# Substitutions in a minibinder against a Chitinophaga immunity protein

The target is immunity protein 35 of a polymorphic toxin system from Chitinophaga.

Target sequence: MSMITLDDAINIAREYLHSVRVTPPLELELLLDDVIEFEYGWVFFYQSKEYLKTGDILDALGGNAPIIVNKFDGSLHITGTAHPVEKYISDYVKDLKK

Starting binder sequence: SDEVYLDLIKVDDILVFSVNYRPEGTNIWYIYQGSINVSESEDVEEEVLEFVKESMDDLGIDYDKPVEYYVEGYDEELEKLAEEVLKKLKQ

Structure prediction before any mutation:
């Protein structure tokens, strides 16, 4: 099984962002300085481009659950916003080992 | 299956809330987001409930569909708000 590169994973994460339809409209951007690598993949964070410029919460996307891209098969998993990201990573790893 | 989530986040007096919807068999997410200033609201719960109903109506989502919630920051007051909104949605 061949592993994908970080660049491949970034492209996968960007394709996901293009599939998100926000009303009213917001443009989204990956936070590439905040990527977390772990044994099975990468966690990507994202936010509204306008919020990154202004810092105004009214410009932010509130439901911006981080996403995991698996480094072995490129599969994407959406996490949540209710817990620290470390919990979502741990749960993901447990589900992979089942 | 379809996925429907209510997300809440509060910064100072600004409550941001969204309905997040992914129809089964797609990789497309629809997010309806709104906000209110809680210090200026007479009934925060009712405003959020009305937003959730309007969003679900626009998206064509049956109120019987299970809706989960996510609350950023581990805020117990926001968790109670989400639970009451979703409880009333079933009424």

All structures and changes in binding described here come from computation, not measurement.

1. In what direction, if any, does Y30H move predicted binding? Downward. Binder Tyr30, in the third strand, rests against target Arg21, and the smaller histidine may cover that side chain less well. The variant cannot be placed reliably on the target, and the starting design remains the parent sequence.

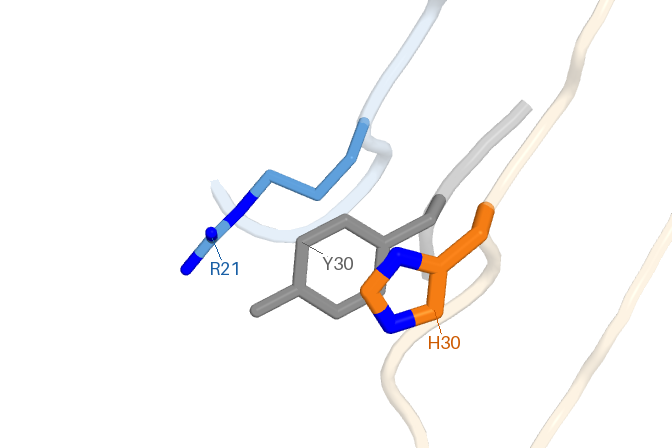
Y30H is shown near target Arg21, with the old side chain gray, the new one orange and the target residue blue. Throughout, dashed lines are the polar contacts of just the one model drawn; some don't hold up in repeat predictions, and the text doesn't count them.

2. Does I31Q hurt or help modelled binding? It hurts badly. Binder Ile31 sits against target Val20, Val22 and Leu61, while its backbone hydrogen-bonds to those of target Arg21 and Thr23. A polar amide probably suits this hydrophobic patch poorly, though the variant yields no dependable bound structure.

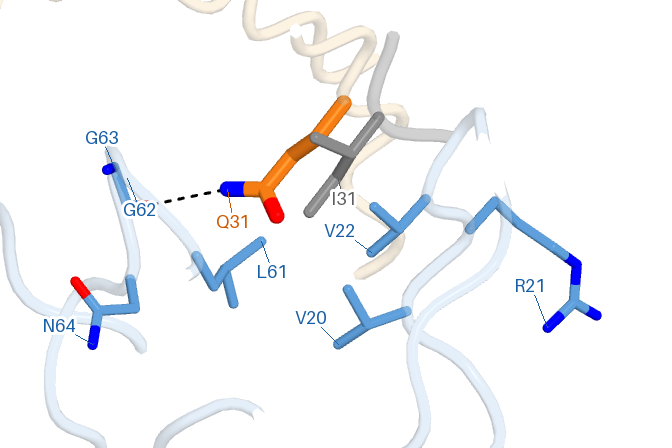
I31Q is shown with target Val20 to Val22 and Leu61 to Asn64.

3. True or false: V71F strengthens predicted binding? False; it is essentially unchanged, and the substitution is not kept. Binder Val71, in the fourth strand, only grazes target Thr81, and the larger phenylalanine finds no lasting contact.

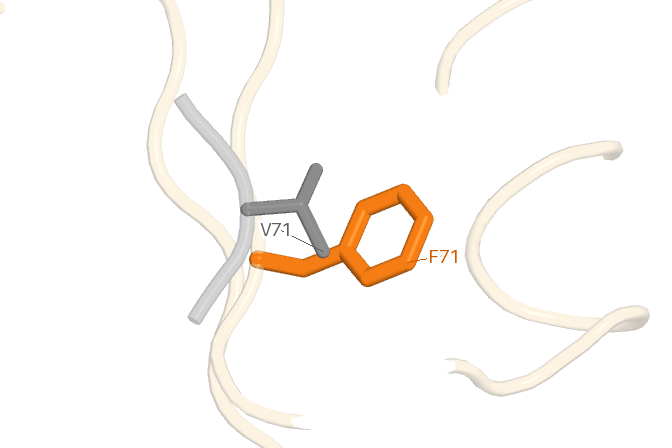
V71F is shown with no target residue near enough to draw.

4. Does the Y32R variant gain or lose predicted affinity compared with the parent sequence? It loses a great deal. Binder Tyr32, in the third strand, lies against target Thr23. A flexible, charged arginine may be a poor replacement for the flat ring, but its contacts are too uncertain to tell.

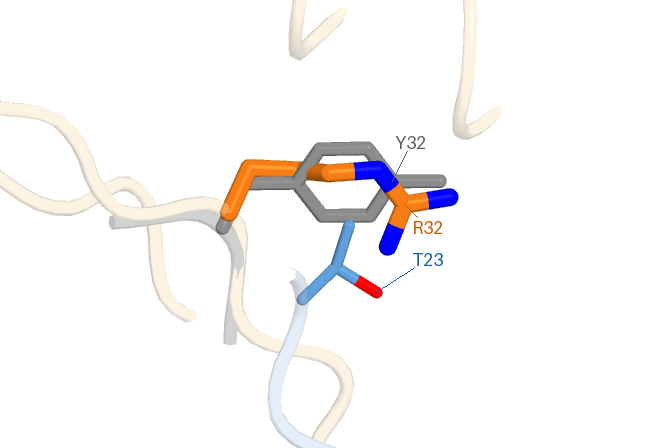
Y32R is shown near target Thr23, with the variant overlaid on the earlier design's pose.

5. Is D7N expected to leave the target more firmly bound? Yes, more firmly, and this variant becomes the parent sequence. In the binder's first strand, Asp7 and Asn7 both lie against target Gly63. The contacts do not explain the gain, though a neutral amide may be easier than a charge to bury against this loop.

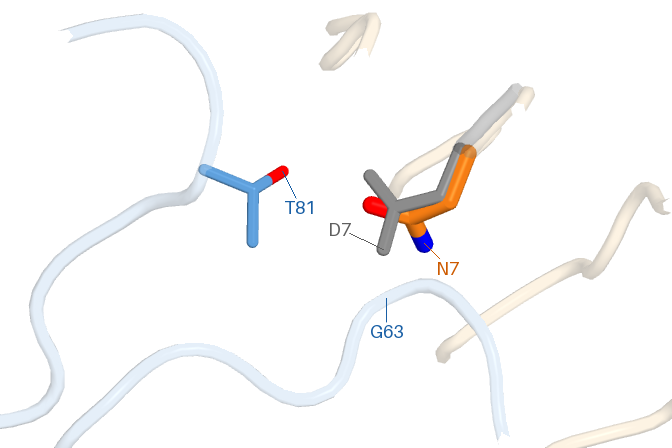
D7N is shown with target Gly63 and Thr81.

6. True or false: with N7Y+Q33E+S35H+Y74F, predicted binding falls below that of the parent sequence? True, so the set is dropped. Binder Tyr7 adds contact with target Thr81, and binder His35 settles against target Leu58. However, binder Glu33 lacks glutamine's hydrogen bond to the target Ala60 backbone, plausibly because a carboxylate cannot donate one. Binder Phe74 also loses most of tyrosine's contact with target Ala82, His83 and Pro84. No single substitution can be blamed.

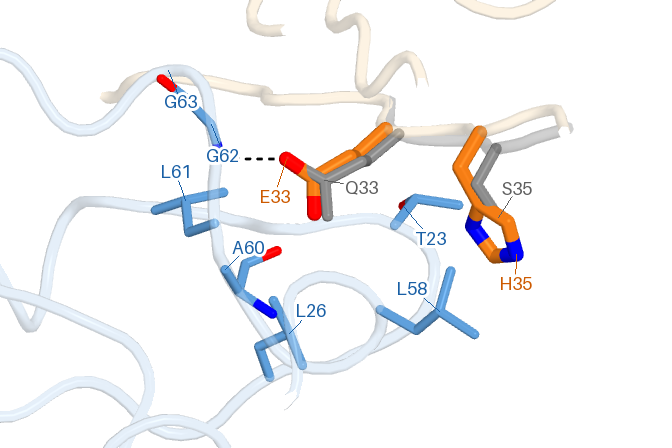
Q33E+S35H is shown with target residues including Thr23, Leu58, Ala60 and Gly62.

7. Which way, if any, does N7R+I31V+Y32F+V71A shift computed binding? Downward, leaving the parent sequence in place. Binder Arg7, Phe32 and Ala71 keep their predecessors' contacts. The shorter binder Val31 retains its backbone bonds and touches target Val22, but no longer reaches target Val20 or Leu61. Poorer filling of that patch may contribute, although this trial does not isolate it.

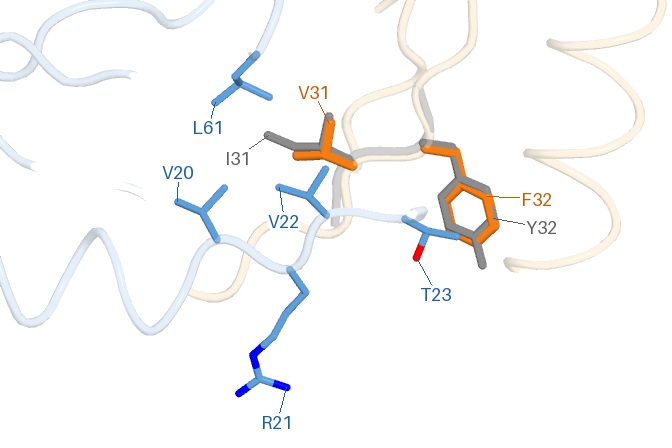
I31V+Y32F is shown with target Val20 to Thr23 and Leu61.

8. Is S18K predicted to hurt or help binding? It hurts severely. Binder Ser18, in the second strand, skims target Gly62 and Gly63. There may be no room for a long, charged lysine beside this loop, and the variant has no trustworthy placement on the target.

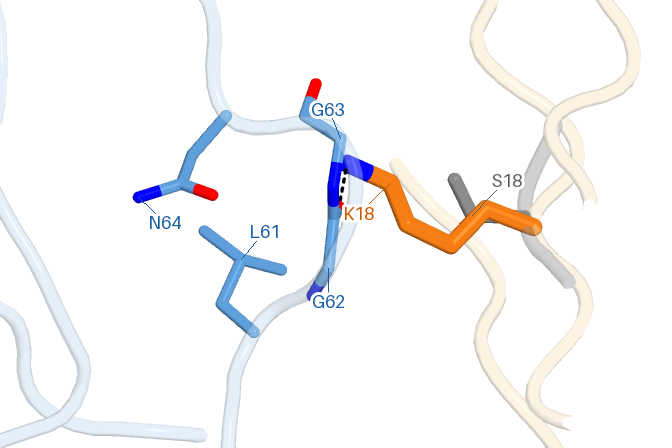
S18K is shown with target Leu61 to Asn64.

9. True or false: Y70H improves modelled binding? False; it stays about level, so tyrosine remains. Binder Tyr70 touches target Gly80, whereas histidine touches target Ala82. Binder Asn7 gains a hydrogen bond to target Thr81 while binder Trp29 loses contact with target Val20, changes that may offset each other.

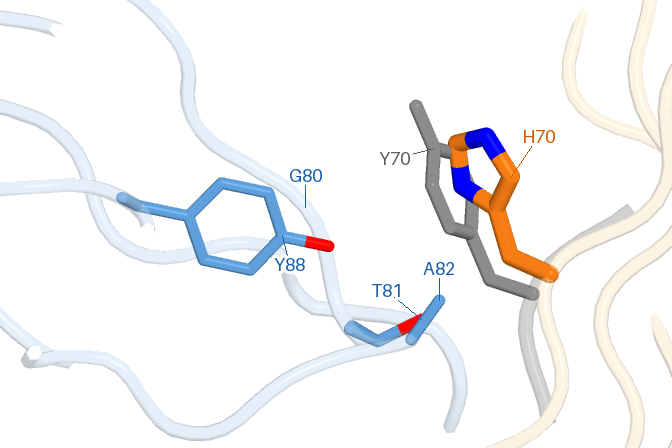
Y70H is shown with target Gly80 to Ala82 and Tyr88.

10. Does the S35N variant gain or lose computed affinity? Neither; it is about the same, and serine stays. In the third strand, binder Asn35 makes fuller contact with target Leu58 than serine does, while binder Tyr70 parts from target Gly80. A closer contact in one place need not improve the whole interface.

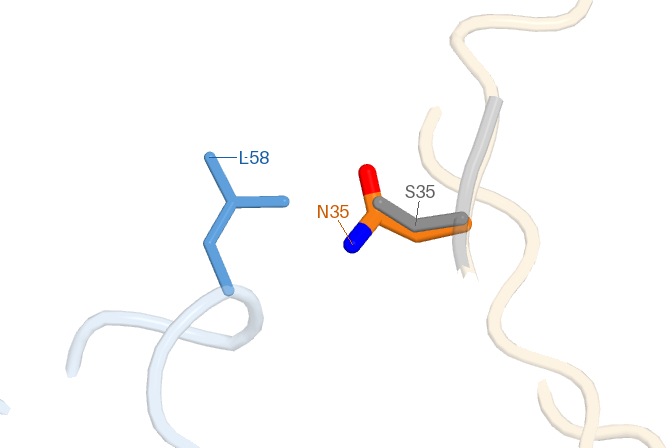
S35N is shown beside target Leu58.

11. Does N27S give a firmer predicted hold on the target? No, about as firm, and it is not carried forward. Binder loop residue 27 hydrogen-bonds to target Ser19 through its backbone, which both asparagine and serine can supply.

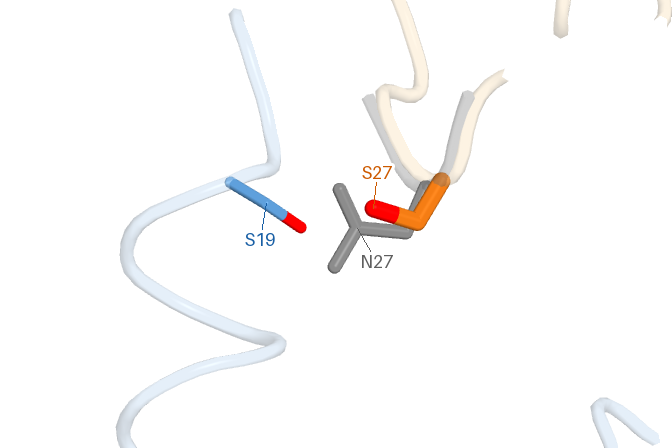
N27S is shown beside target Ser19.

12. True or false: with N20S+S39A+E68N+E79F, the binder is expected to bind less well? False; predicted binding is far better, and this becomes the parent sequence. In the second strand, binder Ser20 keeps asparagine's hydrogen bond to the target Gly63 backbone and also nestles against that residue. Binder Asn68 brushes target Ala82, while binder positions 39 and 79 make no persistent contact before or after. Binder Tyr5 now lies across target Gly80, Thr81 and Ala82, although binder Asn27, Trp29 and Tyr70 lose contacts with target Ser19, Tyr16 and Gly80, respectively. The smaller serine may permit a closer fit, but the credit belongs to the whole set.

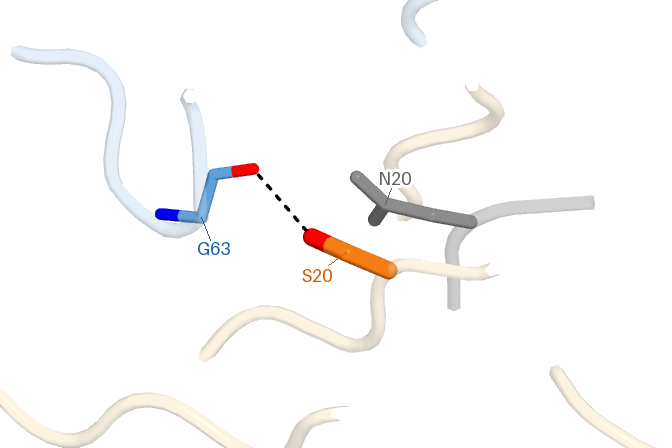
N20S is shown beside target Gly63.

13. In what direction, if any, does Y5L+I9W+I31W+N68I move modelled binding? Sharply downward. Binder Leu5 loses tyrosine's contacts with target Gly80 to Ala82, binder Ile68 makes no stable contact, and binder Ser20 lets go of target Gly63. Yet binder Trp9 gains contact with target Ile57, Leu61 and Gly62, and binder Trp31 still covers the hydrophobic patch. The bulky rings may disturb the fit, but their effect cannot be separated from the other substitutions.

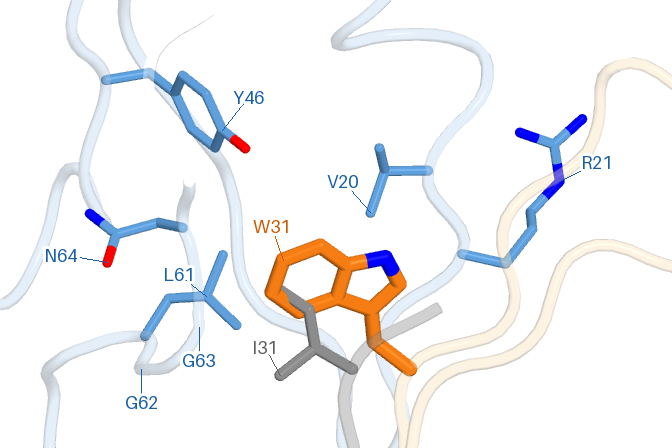
I31W is shown with target residues including Val20, Tyr46, Leu61 and Asn64.

14. Does Q33A hurt or help predicted binding? It hurts greatly. Binder Ala33 preserves the backbone bond to target Thr23, but loses glutamine's hydrogen bonds to the target Ala60 and Gly62 backbones and its contact with target Leu61. Binder Tyr5 and Ser20 also lose interactions, and new contacts elsewhere do not compensate. Glutamine's long, polar side chain appears to anchor the target loop.

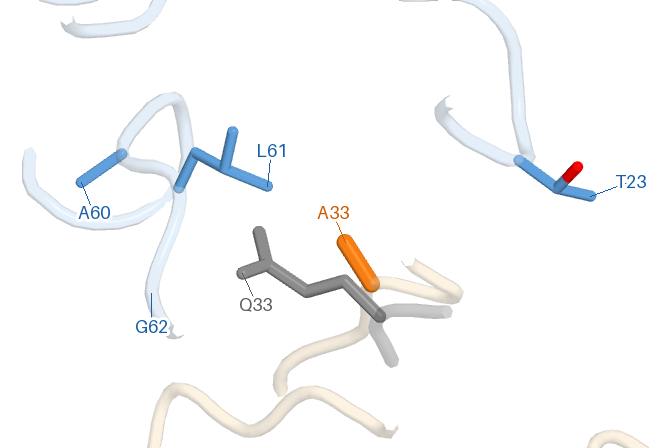
Q33A is shown with target Thr23 and Ala60 to Gly62.

15. True or false: Y5N+R22E+I31S+Y69K strengthens computed binding? False; it becomes much weaker. Binder Asn5 loses the contacts with target Gly80 to Ala82. Binder Ser31 keeps its backbone bonds but gives up target Leu61, Gly63 and Asn64. Binder Glu22 only grazes target Ile78, and binder Lys69 loses a faint contact with target Ala82. Small polar residues at binder positions 5 and 31 are plausible causes, though neither is tested alone.

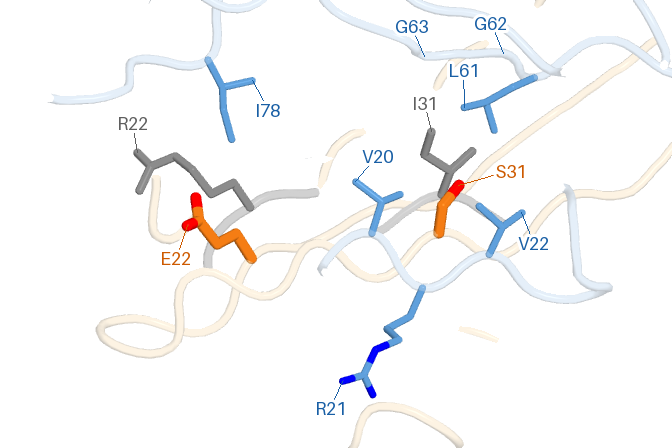
I31S+R22E is shown with target residues including Val22, Leu61 and Ile78.

16. Is the R22F variant expected to gain or lose affinity? Neither; predicted affinity is roughly conserved, and the parent sequence stands. In a binder loop, Arg22 and Phe22 both lean on target Ile78, suggesting that either arginine's hydrocarbon stem or an aromatic ring can serve.

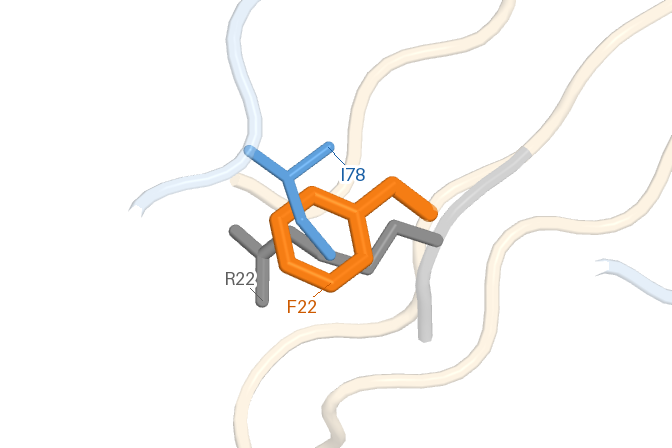
R22F is shown beside target Ile78.

17. Does Y30D leave the target more firmly bound in the prediction? No, far less firmly. Binder Asp30 still touches target Arg21 and adds a salt bridge to it, but binder Ser20, Asn27 and Ile31 lose packing against target Gly63, Leu76 and Val22, respectively. Together with Y30H, this suggests that tyrosine's broad ring matters more here than charge pairing.

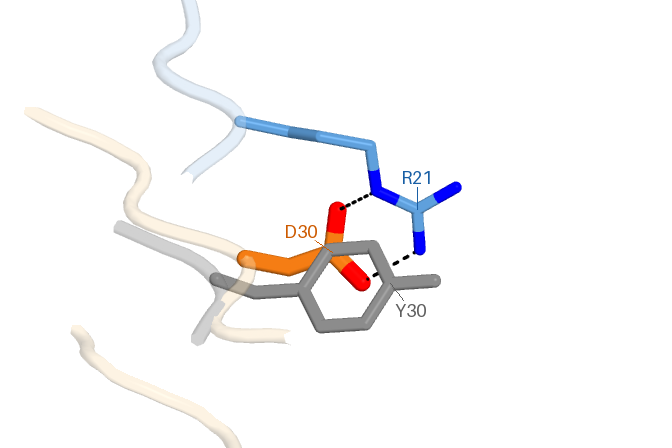
Y30D is shown beside target Arg21.

The best design overall comes from trial 12 and carries D7N+N20S+S39A+E68N+E79F. It is predicted to bind far better than the starting design, with a confidently modelled interface.

Final binder sequence: SDEVYLNLIKVDDILVFSVSYRPEGTNIWYIYQGSINVAESEDVEEEVLEFVKESMDDLGIDYDKPVNYYVEGYDEELFKLAEEVLKKLKQ

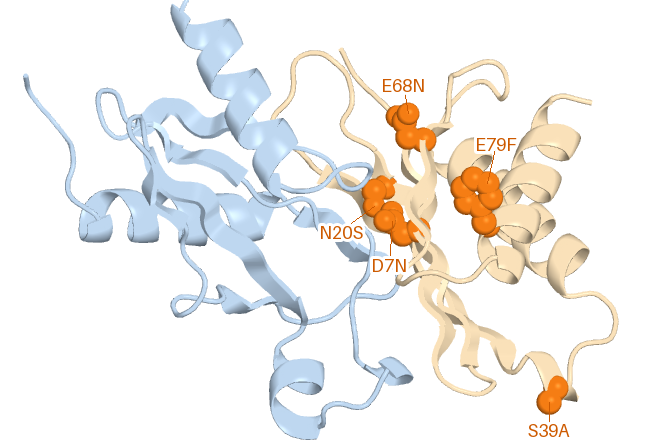
The final complex is shown with the target pale blue, the binder pale orange and the side chains that differ from the start as orange spheres.

The predictions favor a binder whose third strand, Trp29 to Gln33, pairs backbone to backbone with target Ser19, Arg21 and Thr23. Along it, they favor tyrosine at 30 against target Arg21, isoleucine at 31 against target Val22 and Leu61, tyrosine at 32 against target Thr23, and glutamine at 33 bonding to the target's loop backbone. Binder Trp29, Val11 and Ile14 add hydrophobic contacts but are never varied.

Beside target Gly62 and Gly63, the preferred binder residues are compact, neutral and polar: Asn7, Ser18 and Ser20. Binder Tyr5 covers target Gly80 to Ala82, although its value, like that of Ser20, is inferred from grouped substitutions. Binder positions 22, 27, 35, 70 and 71 tolerate the single substitutions tried. The predictions argue against introducing charge at binder positions 7, 18, 30 or 32, making position 31 polar, or trimming Gln33 to alanine.